Substitutions in a minibinder against a DUF3081 domain-containing protein

The target is a DUF3081 domain-containing protein.

Target sequence: MKSKTYDIINQLLLEYETGVRKNDDITIHEVIGLHEEKGVIFGALEVEYNDYCYLIHFEIGNRWVFPSKNDIKEIENTLFNIIDEEIKKHFKN

Starting binder sequence: MREKVDEFLDFIKKLINSFAKDPDPTWEDIKQFYKDLWNLMVDFLNDLFEEFEASDEERIDLFREVFREMKSEAEKAGLGKSPADLPKEQ

All structures and effects described here are computed predictions, and none rests on measured binding.

The predicted affinity of the Y34→A + F49→K + K81→I mutant falls behind that of the starting design, which serves as the template. In the binder's second helix, Y34 lies against target L55 and H57, whereas alanine only grazes I32 and L55. K49 loses the phenylalanine's contact with target E37, and strand residue 81 trades target Y52 and Y54 for H90. Removing aromatic surface plausibly hurts, but the substitutions cannot be separated here.

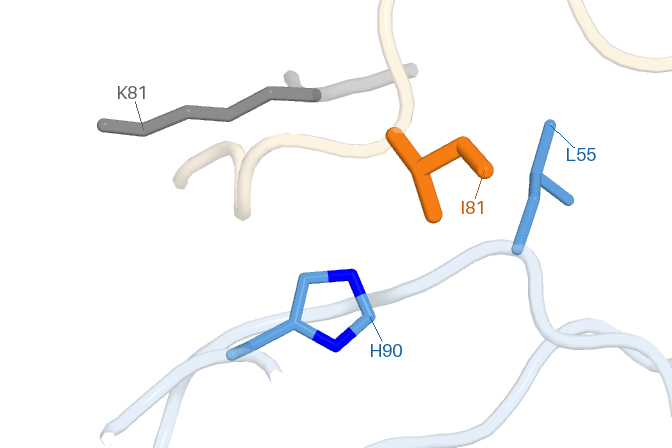
K81→I near target L55 and H90, with the old binder laid onto the new pose, the old side chain gray, the new one orange and target residues blue. The close-ups each come from a single predicted structure, whose polar contacts are dashed; some don't hold up in repeat predictions, and the text doesn't count them.

The F49→Q mutant is predicted to be affinity-lowering. The flexible, polar glutamine does not keep the ring's contact with target E37, and binder R59 loses touch with target K38. The phenylalanine probably helps seat this end of the interface.

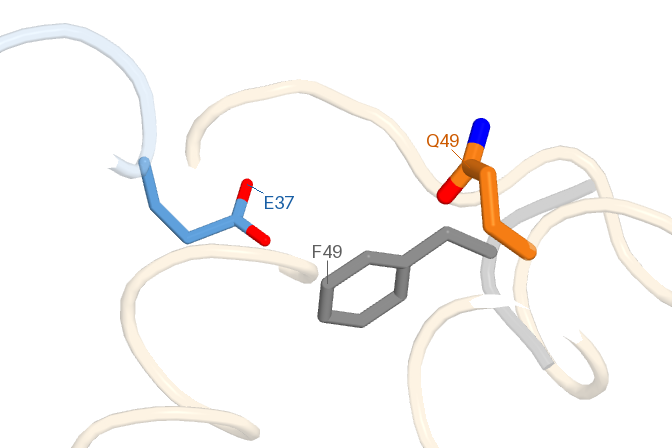
F49→Q with target E37.

With E75→A, the modelled binder holds the target less firmly. E75, in the third helix, sits near the like-charged target E86, and alanine makes no lasting contact. Removing a repulsion would ordinarily help, so the contacts do not explain this result.

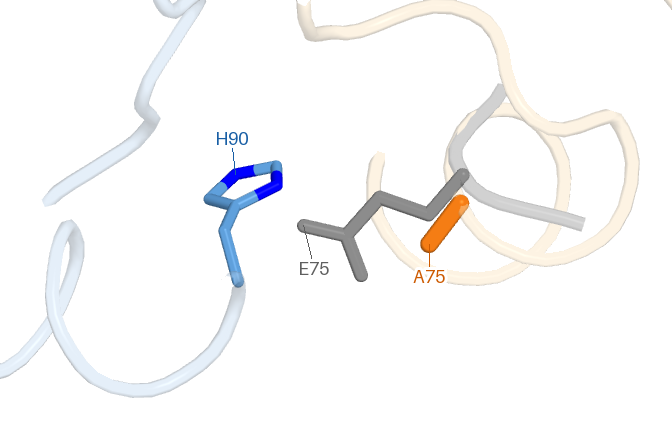
E75→A with target H90.

If K71→H is introduced, binding is expected to stay about the same, and the template is retained. Histidine keeps this third-helix position against target H57 but gives up both a salt bridge to E86 and an unfavorable approach to K89. The two electrostatic changes may cancel.

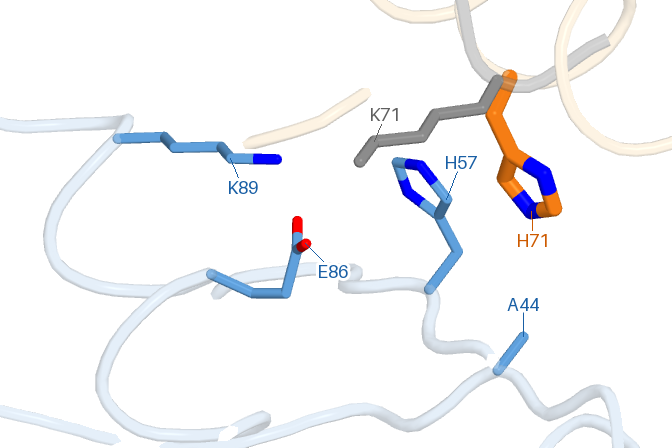
K71→H with target A44, H57, E86 and K89.

Relative to the template, S82→W is predicted to bind about equally well, and it is not kept. The binder strand retains its backbone hydrogen bond to target C53, and the new indole reaches target E46, C53 and L55. Binder W27 meanwhile loses C53, Y54 and L55, which suggests that one tryptophan merely displaces the other.

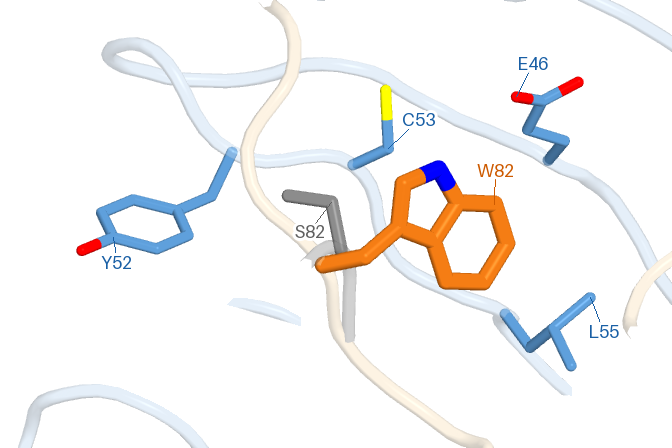
S82→W with target E46, Y52, C53 and L55.

The computed affinity of K31→F comes out about even with the template, which stays in place. In the second helix, salt bridges to target E30 and E46 give way to ring contacts with E30, I32 and E46, and binder W27 loses its hydrogen bond to E46. Added nonpolar contact appears to offset the lost polar bonds.

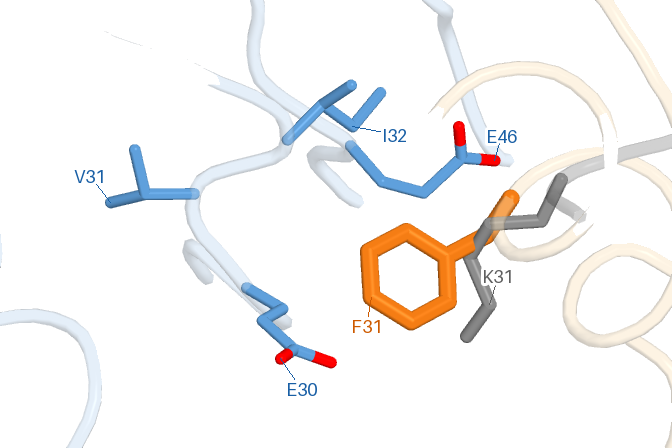
K31→F with target E30, V31, I32 and E46.

The W27→A + V42→P + K81→R mutant is predicted to be strongly affinity-lowering. At the start of the second helix, alanine forfeits the tryptophan's hydrogen bond to target E46 and its cover over C53, Y54 and L55. P42 still touches target H35, although proline tends to disrupt a helix, and R81 keeps target Y52 and Y54 while adding H90. The missing indole and the proline are both plausible causes.

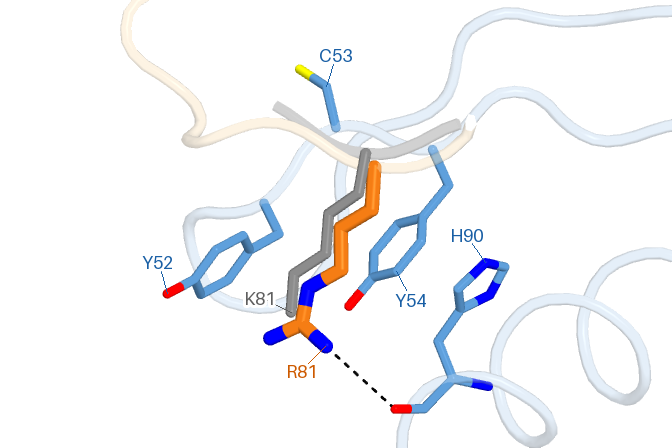
K81→R with target Y52, C53, Y54 and H90.

With K31→F + R64→N + E89→Q, the binder is predicted to hold the target far less firmly. The complex cannot be modelled reliably, so the new contacts are unknown. In the template, R64 of the third helix touches target F42 and forms a salt bridge with E59, while binder E89 has no persistent partner. Since K31→F is tolerated alone, losing the arginine is a reasonable suspect, though it is not tested separately.

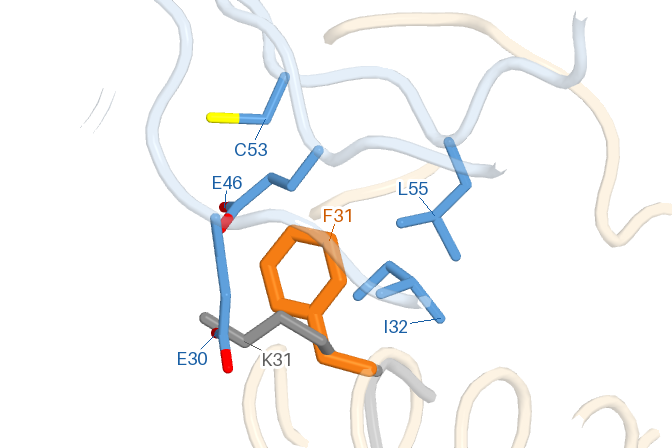
K31→F with target E30, I32, E46, C53 and L55, with the mutant laid onto the template's pose.

If W38→F is introduced, binding is predicted to improve, and this mutant becomes the template. The second-helix tryptophan rests on target G33, L34, F42, G43 and A44. Phenylalanine covers much the same patch, exchanging F42 for H35, while binder Y34 gains target I32. Glycine and alanine leave the strand surface exposed here, and the smaller ring may fit it more closely.

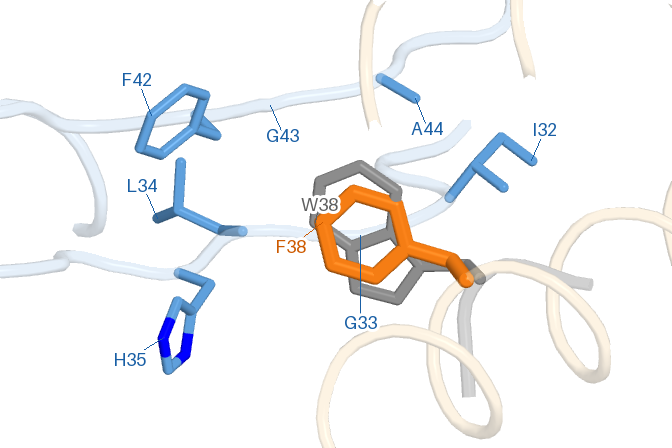
W38→F with target I32, G33, L34, H35, F42, G43 and A44.

Relative to the new template, K35→R is expected to bind about the same, and the template is unchanged. Both side chains reach from the second helix to form a salt bridge with target E30 and touch I32. Either long, positive residue seems adequate.

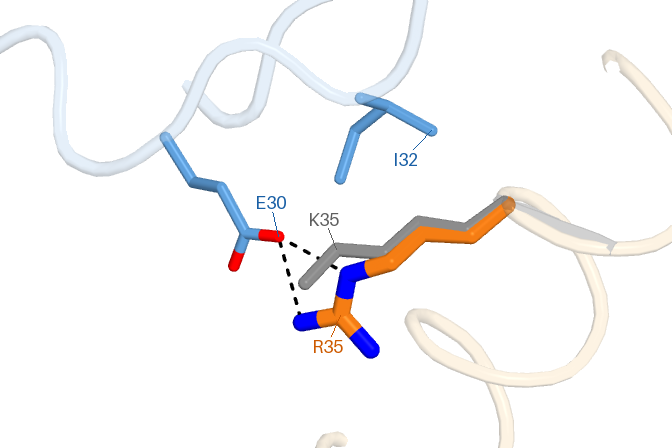
K35→R with target E30 and I32.

The predicted affinity of F38→Y + V42→L + A84→M falls far behind the template. Y38 forms hydrogen bonds to the backbone of target H35 and F42 but loses close contact with L34 and G43. L42 still meets target H35, and M84, in a loop, only brushes target Y52, which alanine lies against. Burying a hydroxyl may disturb the ring's seating, although either of the other enlarged side chains could contribute.

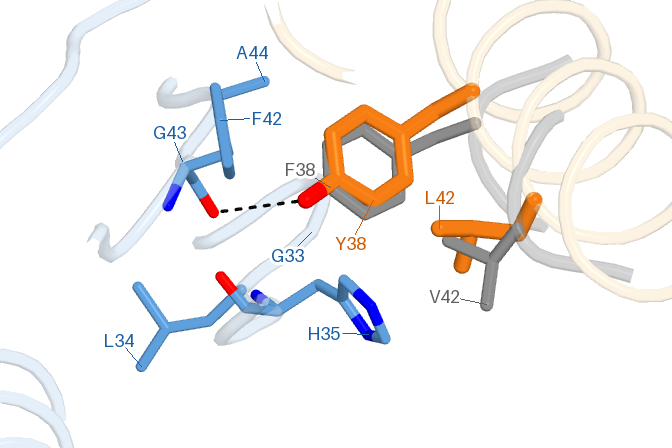
F38→Y + V42→L with target G33, L34, H35, F42, G43 and A44.

The R59→N mutant is modelled as affinity-lowering. In the template, this third-helix arginine lies along target E37 and K38 and forms a salt bridge with E37. The shorter, neutral asparagine only touches E37. The arginine's reach and charge apparently outweigh its proximity to the positive K38.

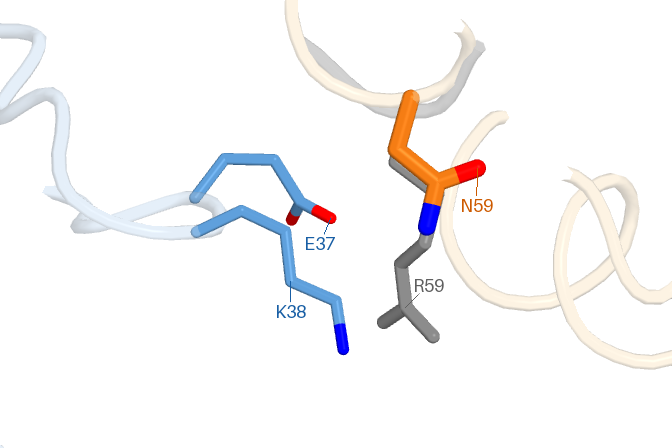
R59→N with target E37 and K38.

With R59→N + F67→N + K71→T, the modelled binder holds the target less firmly. N59 again lacks the salt bridge to target E37. F67, in the third helix, spans target F42, G43, H57 and E59, of which asparagine retains only H57. T71 forms a hydrogen bond with that histidine but loses the salt bridge to target E86. Because R59→N is unfavorable alone, the effect of the other two is uncertain.

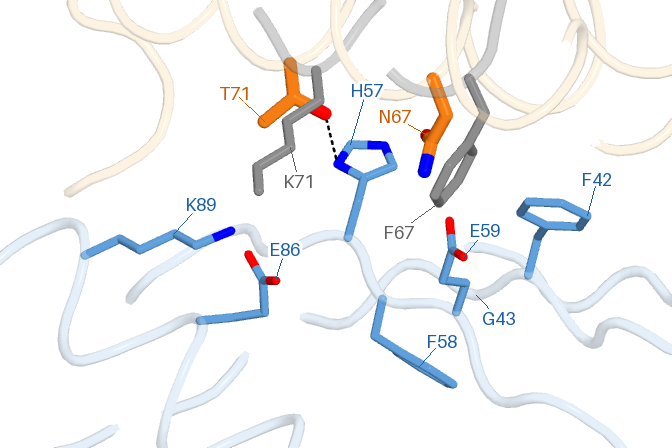
F67→N + K71→T with target F42, G43, H57, F58, E59, E86 and K89.

If F49→Y + D56→S + K88→F is introduced, binding is expected to weaken sharply. Tyrosine, although aromatic, fails to hold the contact with target E37, and serine removes the third helix's salt bridge to target K38. Binder position 88 stays clear of the target with either residue. The combined losses around E37 and K38 offer the likeliest explanation.

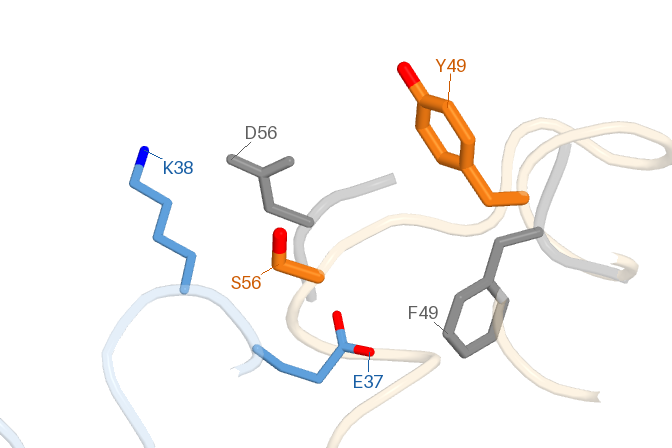
F49→Y + D56→S with target E37 and K38.

Relative to the template, N46→D + K71→A + G80→N is predicted to bind about the same, and it is not adopted. D46 places a negative charge near target E37, A71 still touches target H57 without the lysine's charge interactions, and loop residue N80 preserves the backbone hydrogen bond to target L55. Together with K71→H, this suggests that the salt bridge to target E86 is dispensable.

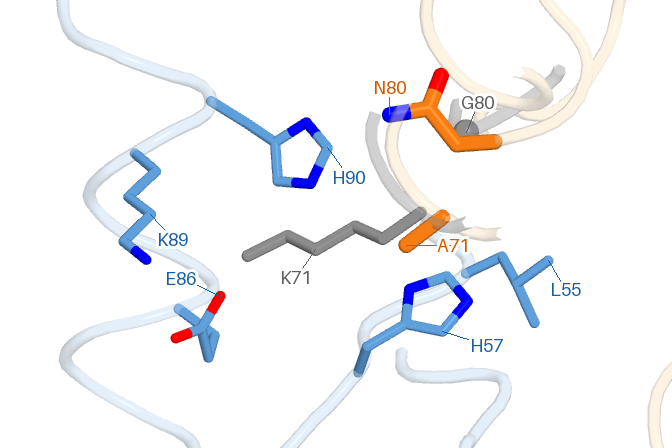
K71→A + G80→N with target L55, H57, E86, K89 and H90.

The computed affinity of L79→V comes out behind the template. This loop leucine makes only glancing contact with target L55, and valine makes none that persists. Nearby, binder S82 loses a hydrogen bond to the backbone of target C53. The effect may be indirect, with the shorter, β-branched residue altering the loop that leads into the binder strand.

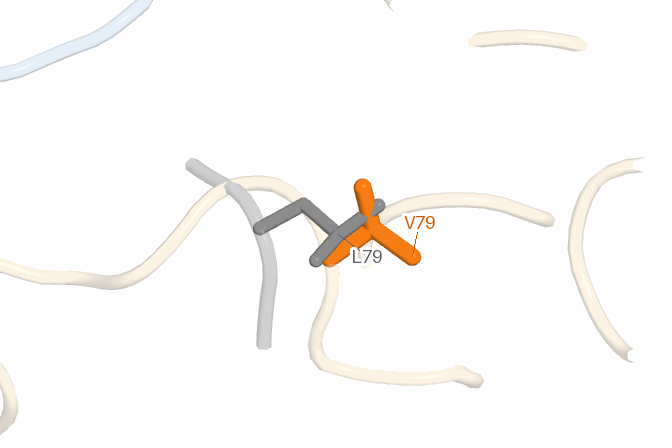
L79→V, with no target residue close enough to be drawn.

The K35→R + F67→H + S82→I mutant is predicted to be affinity-enhancing and becomes the template. R35 keeps the salt bridge to target E30. H67 retains a ring against target F42 and H57, reaches F58 and forms a hydrogen bond to the backbone of G43. I82 keeps the backbone pairing with target C53, and binder F38 regains target F42. K35→R is neutral alone, so the gain may come from H67, I82 or the combination.

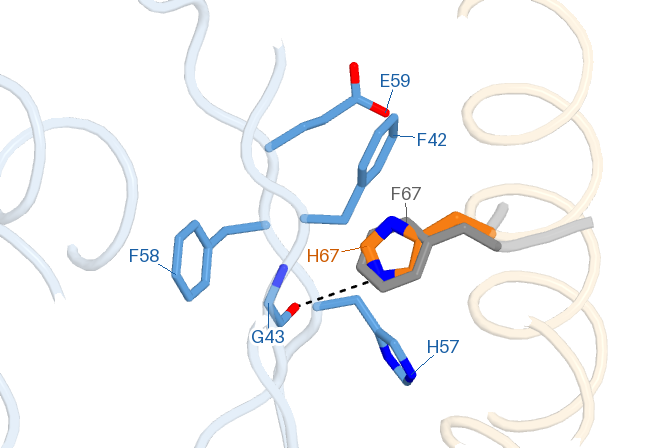
F67→H with target F42, G43, H57, F58 and E59.

This last mutant is the best design overall. It carries K35→R + W38→F + F67→H + S82→I, has a confidently modelled interface and is predicted to bind far better than the starting design.

Final binder sequence: MREKVDEFLDFIKKLINSFAKDPDPTWEDIKQFYRDLFNLMVDFLNDLFEEFEASDEERIDLFREVHREMKSEAEKAGLGKIPADLPKEQ

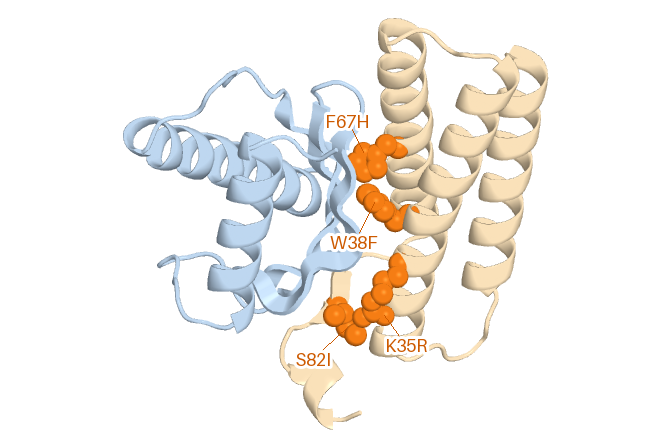
The whole final complex, with the target pale blue, the binder pale orange and the side chains that differ from the start shown as orange spheres.

The predictions favor a binder that lays rings across the target's strands and flanks them with complementary charges. Phenylalanine is preferred to tryptophan at binder position 38, over target G33, G43 and A44, and histidine suits position 67 beside target F42 and H57. The favored designs retain W27 and Y34 around target L55, F49 against target E37, and backbone pairing from positions 80 and 82 to target L55 and C53. They also place lysine or arginine at 35 for target E30, arginine at 59 for E37, arginine at 64 and 68 for E59, and aspartate at 56 for K38. Binder positions 31, 71 and 82 tolerate varied side chains.

The predictions disfavor replacing binder F49 or shortening R59, E75 or L79, even though the last two make little direct contact. On the weaker evidence of combined substitutions, they also argue against alanine at 27 or 34, tyrosine at 38, proline at 42, asparagine at 67, and removing the charge at 56 or 64.